# A minibinder against an anti-sigma factor antagonist

A tyrosine projects from a helix of the target, an anti-sigma factor antagonist from Spirochaetia, offering a binder both an aromatic face and a hydroxyl group. Aliphatic and acidic side chains surround it. The starting design, a 93-residue minibinder, meets this surface with its β-strands and a loop.

Target sequence: MQIEVRNLERASILNLKGRLDLEHVARLSESVMEALNRSQKYIVLNMIDVTDISSTGIGRILQLSRECESRGAALALSDPSAVVEYVLDLARLKDIFQIYASDQEALEKLQR

Starting binder sequence: SLLFSKSEEESARELANKVFDEGGVVSRRGKYGEILVAKDERGLKLFSRRDGKKLVKELPKEKVSKKEFLKALKSFSEEIGISFSDVVKYLLQ

Modelled complex:
Amino acid sequence: MQIEVRNLERASILNLKGRLDLEHVARLSESVMEALNRSQKYIVLNMIDVTDISSTGIGRILQLSRECESRGAALALSDPSAVVEYVLDLARLKDIFQIYASDQEALEKLQR
Amino acid sequence: SLLFSKSEEESARELANKVFDEGGVVSRRGKYGEILVAKDERGLKLFSRRDGKKLVKELPKEKVSKKEFLKALKSFSEEIGISFSDVVKYLLQ
């Protein structure tokens, strides 16, 4: 899995590419924690290029969402790929994440 | 039944094997947009999203077999306007 980070004034957009599973969750955590250590208030996980996501990957995003909240930040998902939508729907977890159609929509909604 | 060439039949069988024997989900995003095929406890799911247009087809678990999957996928390919052979190749990339 590759992660490209775009840092804005108060937000970081993390473009995830590839598989989000047991072998790759540590990289996600490192990138999110780095954004939090930069005092970012909004973290957006762009998922348009996520090719697979496991239950371990979902659990890590949940954990990171709680970590963001504990630090006064917010985490959202943007541009979910078909596989991400399928897995979240199958697991009945679509409603527990803040999910937006684009990075811009996520930033607009999170900053309100 | 032989609804396609021998090479196309082999590729279709490979895709069915991936869905039924290897993980239950195959998906691709690229020139034909997003296409996903899946087998799970609810049955079969076929999904397409291109240019904002979404199409979903679901079959109940009573119809979950490699043969029924390929029949459903062929019908689905016609609905989305992409040849069956091209859909199979796309998902196997």
């Amino acid at each position: 899995m590759q992660i490209e980070v775009r840092n804005l004034e108060r937000a970081s957009i993390l473009n995830l590419k590839g598989r989000l599973d047991l072998e790759h969750v540590a990289r996600l955590s490192e990138s999110v924690m780095e954004a939090l250590n930069r005092s970012q208030k909004y973290i957006v996980l762009n998922m348009i290029d996520v090719t697979d996501i496991s239950s371990t990957g979902i659990g890590r995003i949940l954990q990171l969402s709680r970590e963001c909240e504990s630090r006064g930040a917010a985490l959202a998902l943007s541009d979910p790929s078909a596989v991400v939508e399928y897995v979240l729907d199958l697991a009945r977890l679509k409603d527990i994440f803040q999910i937006y159609a684009s990075d811009q929509e996520a930033l607009e909604k999170l900053q309100r | 039944s032989l609804l396609f060439s021998k090479s196309e039949e082999e590729s279709a069988r490979e895709l069915a094997n991936k869905v039924f024997d290897e993980g239950g989900v195959v998906s691709r995003r690229g020139k034909y947009g997003e296409i996903l095929v899946a087998k799970d406890e609810r049955g079969l799911k076929l999904f397409s999203r291109r240019d904002g247009k979404k199409l979903v087809k679901e079959l109940p678990k009573e119809k979950v077999s490699k043969k029924e999957f390929l029949k459903a996928l062929k019908s689905f390919s016609e609905e989305i306007g992409i040849s069956f052979s091209d859909v199979v190749k796309y998902l196997l990339q």

The tyrosine is the target's Y86. All structures here are predicted, and every effect comes from comparing computed interfaces rather than from measurement. Each binder mutant is made from and judged against the reference, the best design so far.

## 1. R29->Q

Binder R29, on the first strand, lies against target I48, hydrogen-bonds to its backbone and forms a salt bridge with D49. With glutamine, predicted engagement with the target remains steady. A new hydrogen bond to the backbone of target V50 may offset the lost contacts. The starting design remains the reference.

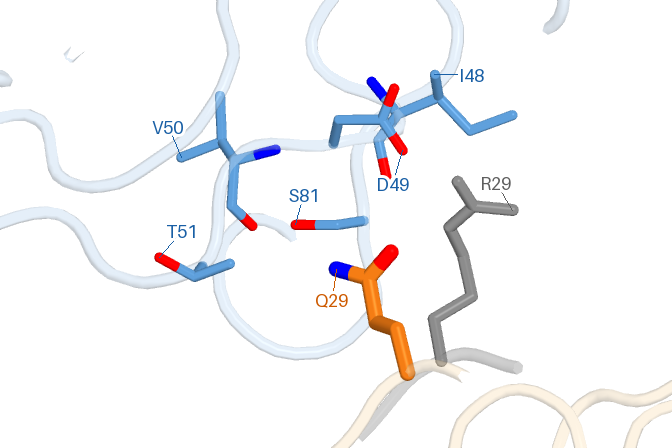
R29->Q beside target I48, D49 and V50, with the old side chain gray, the new one orange and target residues blue. Throughout, dashed lines are the polar contacts of just the one model drawn; the description keeps to bonds found in a majority of the models.

## 2. A38->V and R42->K

Binder A38, on the second strand, touches target Y86, while loop residue R42 pairs with target D89 and leans on L90. The mutant shows far poorer predicted binding and has no reliable placement on the target. Valine may crowd the tyrosine, or lysine may replace arginine poorly.

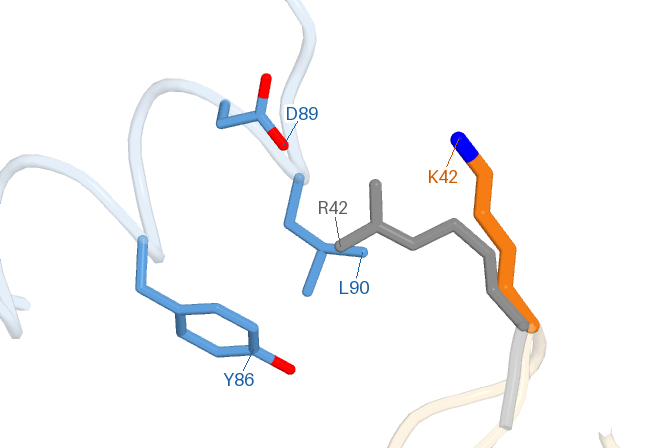
R42->K near target Y86, D89 and L90, with the mutant laid onto the reference pose.

## 3. R29->V and E34->L

Binder R29 contacts target I48 and D49, and E34, on the second strand, rests against target S81 and A82, hydrogen-bonding to the latter's backbone. Modelled binding after these edits is far worse than that of the reference, and the docking is uncertain. Neither new side chain can hydrogen-bond, which probably leaves polar target groups without partners.

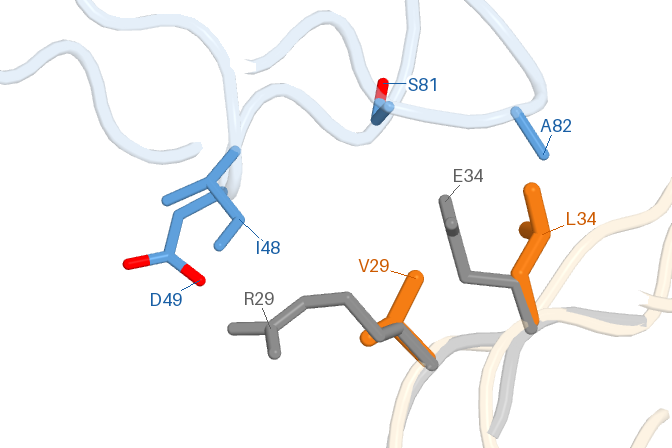
R29->V and E34->L overlaid on the reference pose, near target I48, D49, S81 and A82.

## 4. R49->E

From the third strand, binder R49 hydrogen-bonds to the backbone of target P80 and forms a salt bridge with E85. The mutant's predicted engagement fades sharply, leaving no dependable pose. Glutamate cannot donate that hydrogen bond, and this acidic stretch of the target likely repels it.

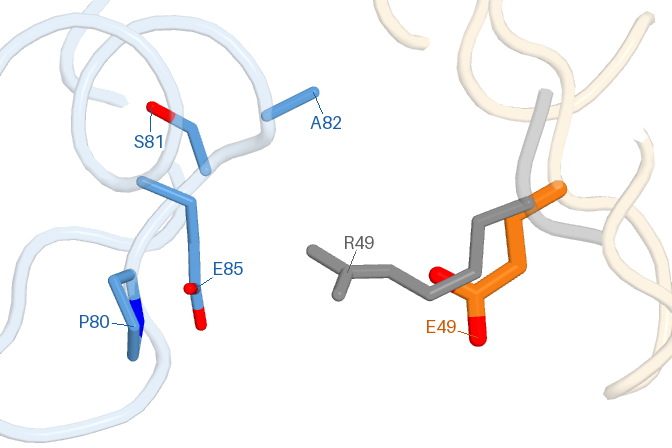
R49->E with target P80, S81, A82 and E85.

## 5. V25->M and E34->D

Binder V25, on the first strand, touches target Y86, and binder E34 meets target S81 and A82. The mutant shows essentially unchanged computed binding and is not retained. Methionine still reaches Y86, and aspartate loses S81 but keeps the backbone hydrogen bond to A82, which may be enough. Elsewhere, binder R42 gains a hydrogen bond to the backbone of target D89, and binder R49 trades target E85 for D79.

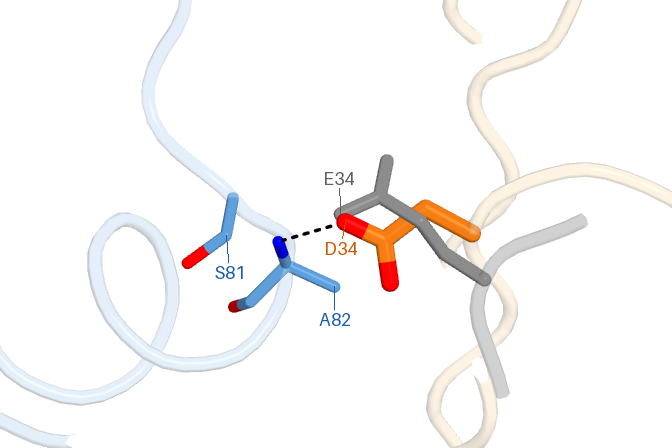
E34->D beside target S81 and A82.

## 6. V25->N, R29->K and R42->K

Binder V25 lies against target Y86, while the arginines pair with target D49 and D89 and touch I48 and L90. Predicted binding falls far below that of the reference, and no clear pose emerges. The lysines preserve charge, so the cost may lie in losing arginine's reach and hydrogen-bonding geometry, or in placing a polar amide against the ring.

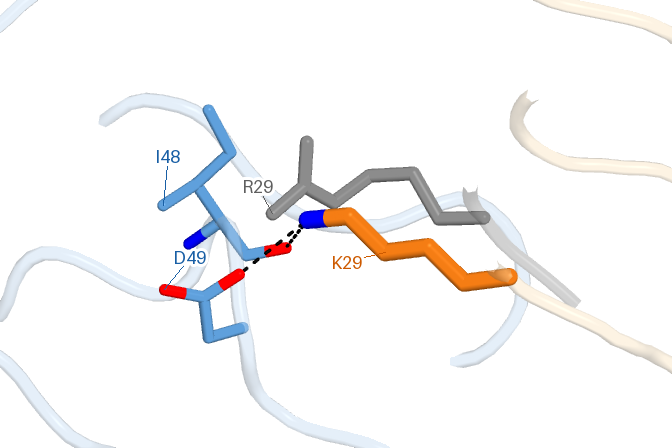
R29->K beside target I48 and D49.

## 7. L36->M

Binder L36, in the middle of the second strand, nestles against target A82 and Y86. Engagement is predicted to fade steeply, and the binder's position becomes uncertain. Because methionine is also hydrophobic, the result suggests that leucine's branched shape matters.

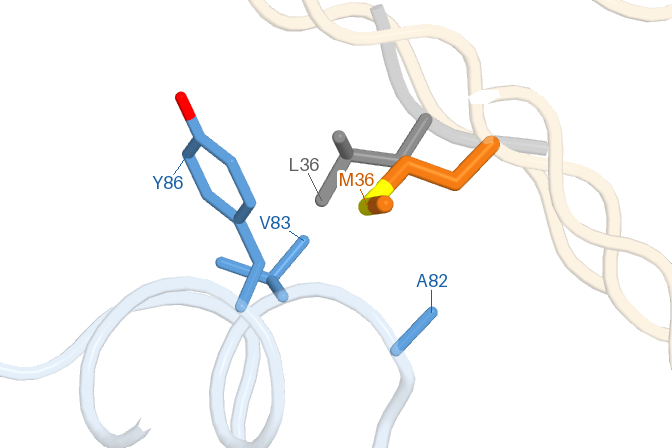
L36->M with target A82, V83 and Y86.

## 8. K54->F

Binder K54, on the fourth strand, only grazes target E85. The mutant shows much poorer modelled binding, without a trustworthy pose. Losing a positive charge near an acidic surface may contribute, but so faint a contact hardly explains so large an effect.

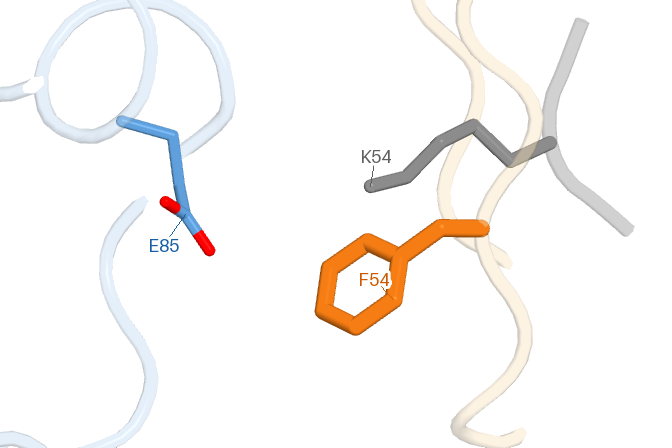
K54->F near target E85.

## 9. L36->F and R42->K

Binder L36 contacts target A82 and Y86, and binder R42 contacts target D89 and L90. Computed binding after these edits is far worse than that of the reference, with no settled placement. Phenylalanine may be too bulky for the leucine's space, although the lysine could also be responsible.

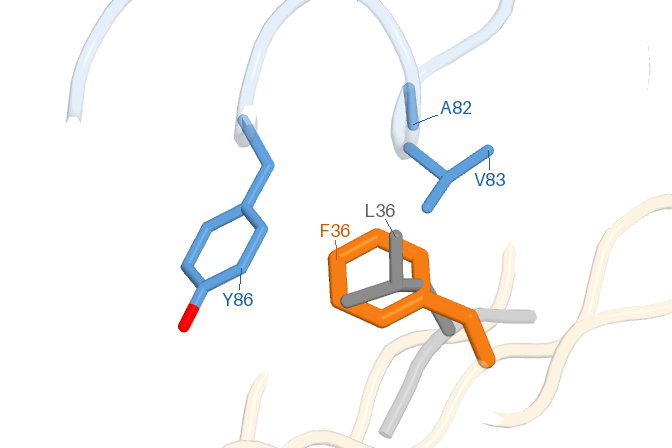
L36->F with target A82, V83 and Y86.

## 10. F4->L and K6->P

Binder F4, in the opening loop, and K6, in the first helix, make no lasting contact with the target. Predicted engagement holds steady, and the reference stands. The new residues also stay clear of the interface, which probably accounts for the tolerance.

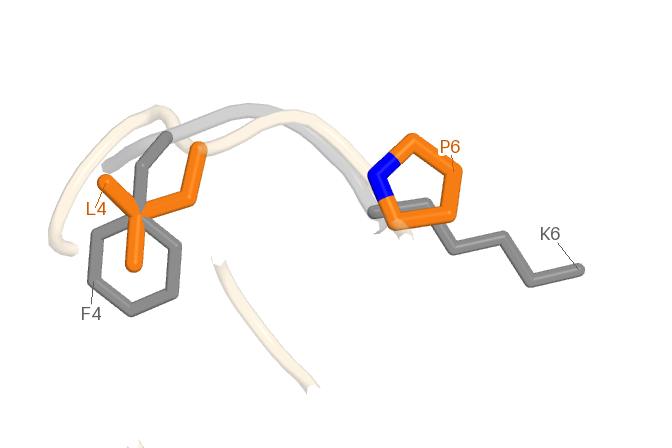
F4->L and K6->P, with the old binder laid onto the new pose and no target residue close enough to draw.

## 11. S27->N, R29->Q and R49->I

Binder S27, on the first strand, brushes target V83. Binder R29 meets target I48 and D49, and binder R49 meets target P80 and E85. The mutant shows far poorer predicted binding and cannot be placed reliably. Since R29->Q alone is tolerated, suspicion falls on the other edits, especially the loss of R49, which echoes mutant 4.

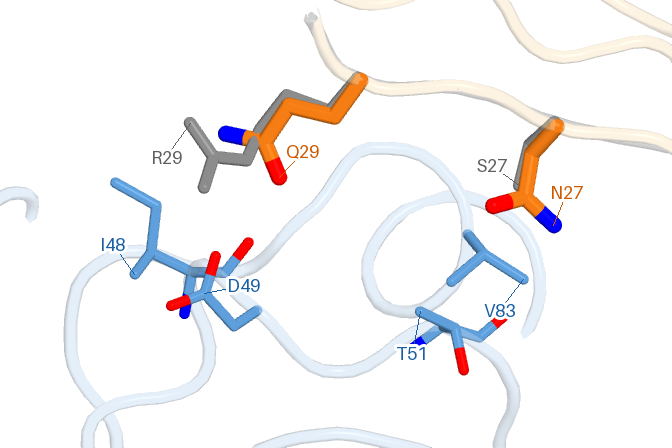
R29->Q and S27->N overlaid on the reference pose, near target I48, D49, T51 and V83.

## 12. R13->E and L46->F

Neither binder R13, in the first helix, nor L46, on the third strand, consistently touches the target. Predicted binding after these edits is better than that of the reference, and both are carried forward. The new residues make no steady contact either, so the interface does not explain the gain. An effect on the binder's own fold is possible.

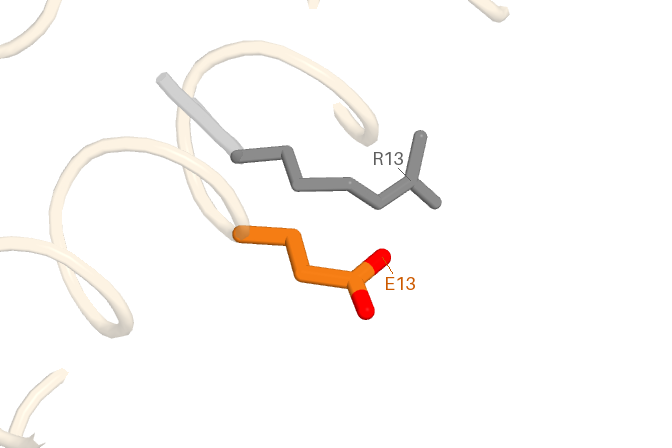
R13->E, with no target residue close enough to draw.

## 13. V25->G, K39->D and D40->P

Binder V25 rests on target Y86, which binder K39 skims from the second strand. In the following loop, binder D40 hydrogen-bonds to that tyrosine and touches target L90. Modelled engagement fades greatly, and the pose is unresolved. Glycine and proline probably strip Y86 of its partners, while all three edits could disturb the sheet or its turn.

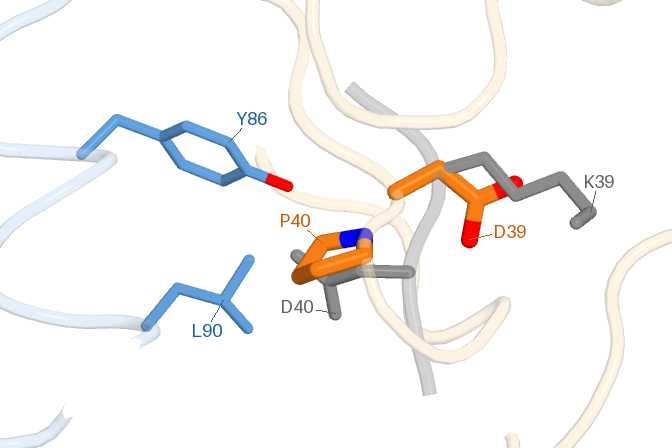
D40->P and K39->D overlaid on the reference pose, near target Y86 and L90.

## 14. V25->Y

Binder V25 reaches only Y86 on the target. The tyrosine mutant shows better predicted binding and becomes the reference. Its side chain keeps that contact, extends over target D52, V83 and V87, and hydrogen-bonds to D52. The gain likely comes from a ring broad enough to cover the hydrophobic helix face, tipped with a hydroxyl that suits the acidic loop alongside.

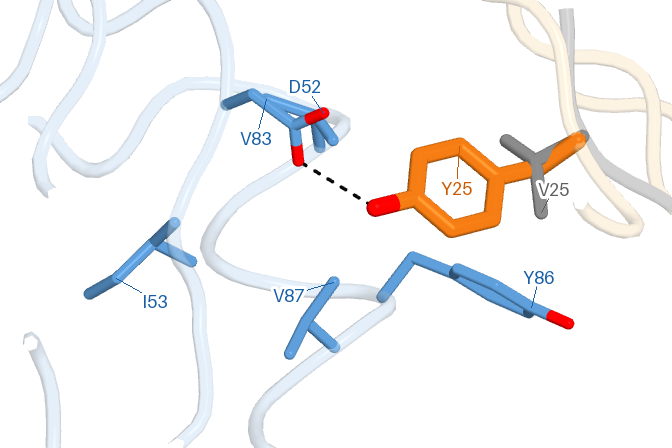
V25->Y among target D52, I53, V83, Y86 and V87.

## 15. R29->Q

In the current reference, binder R29 touches target I48 and pairs with D49. Computed binding after the edit is on par with that of the reference, so arginine stays. Glutamine only skims target I48 through T51 and S81, and binder L36 loses contact with target A82. As in mutant 1, the salt bridge appears dispensable.

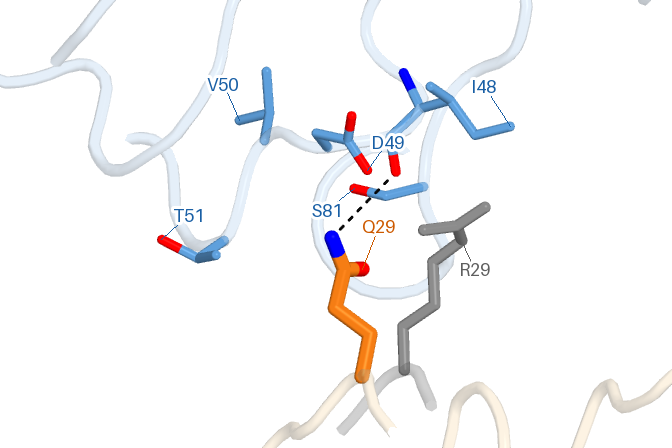
R29->Q near target I48, D49, V50, T51 and S81.

## 16. E41->W

Binder E41 sits in a loop at the fringe of target L90. The mutant's predicted engagement fades. Tryptophan merely brushes target L90 and R92, so its large ring probably stays exposed. Elsewhere, binder R29 regains its hydrogen bond to the target I48 backbone, binder K45 pairs with target D89, and binder K54 replaces R49 as the partner of target E85. These shifts do not readily explain the decline.

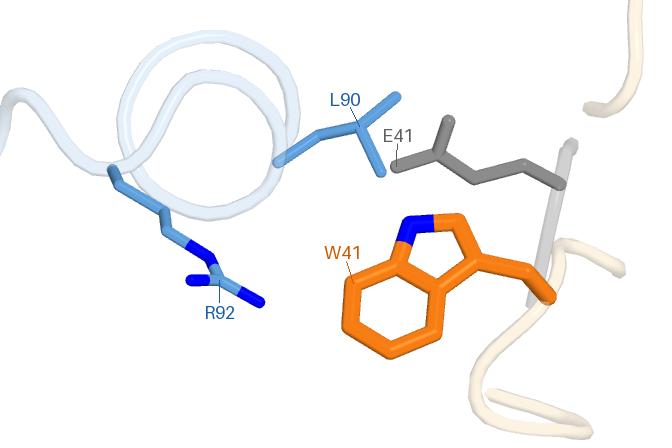
E41->W near target L90 and R92.

## 17. E10->A, R29->Q and F47->V

Binder E10, in the first helix, has no stable target contact. Binder R29 meets target I48 and D49, and F47, on the third strand, touches target A82. The mutant shows better predicted binding, and all three edits are kept.

Q29 now hydrogen-bonds to the backbone of target I48 and V50 and lies against D49 and T51, while V47 still touches A82. Binder S27 settles against target V83, and binder E34 hydrogen-bonds to that residue's backbone. Binder K54 takes over target E85 from R49, and binder R42 leaves target L90. Since glutamine alone is neutral, the smaller valine may let the sheet sit closer, but no mutant isolates that effect.

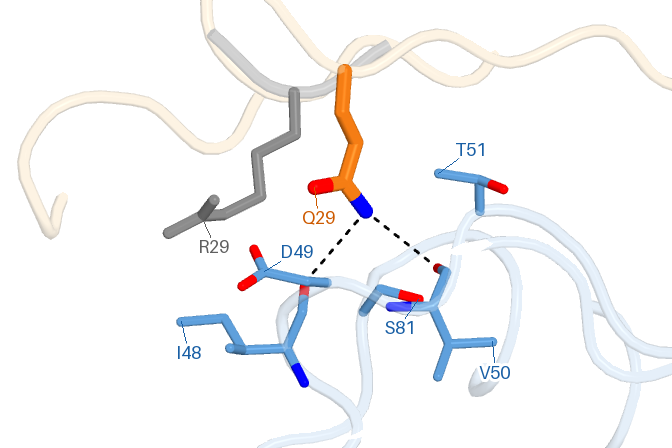
R29->Q with target I48, D49, V50, T51 and S81.

## The final design

Mutant 17 is the best design overall, carrying E10->A, R13->E, V25->Y, R29->Q, L46->F and F47->V. Its predicted binding is far better than that of the start, and its interface is modelled with confidence.

Final binder sequence: SLLFSKSEEASAEELANKVFDEGGYVSRQGKYGEILVAKDERGLKFVSRRDGKKLVKELPKEKVSKKEFLKALKSFSEEIGISFSDVVKYLLQ

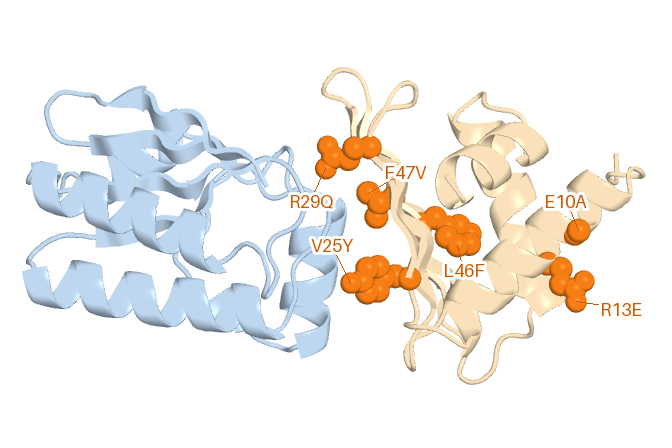
The final complex, with the target pale blue, the binder pale orange and side chains that differ from the start as orange spheres.

## What the target wants

The predictions favor a close fit around target Y86: tyrosine at binder position 25, also reaching target D52, and leucine at 36. A small A38 and a hydrogen-bonding D40 complete the enclosure, though neither is tested alone.

Along the target's exposed backbone, they favor polar side chains: glutamine or arginine at binder position 29 for the I48 loop, and a carboxylate at 34 for A82. Valine suffices at 47 in the final design. Positive binder residues R42, R49 and K54 face target D89, D79 and E85, respectively.

The clearest edits to avoid are methionine at binder position 36, charge reversal at 49, phenylalanine at 54 and, less severely, tryptophan at 41. Lysine at 42 is also suspect, since every mutant carrying it is predicted to bind far worse, although it always comes with other edits.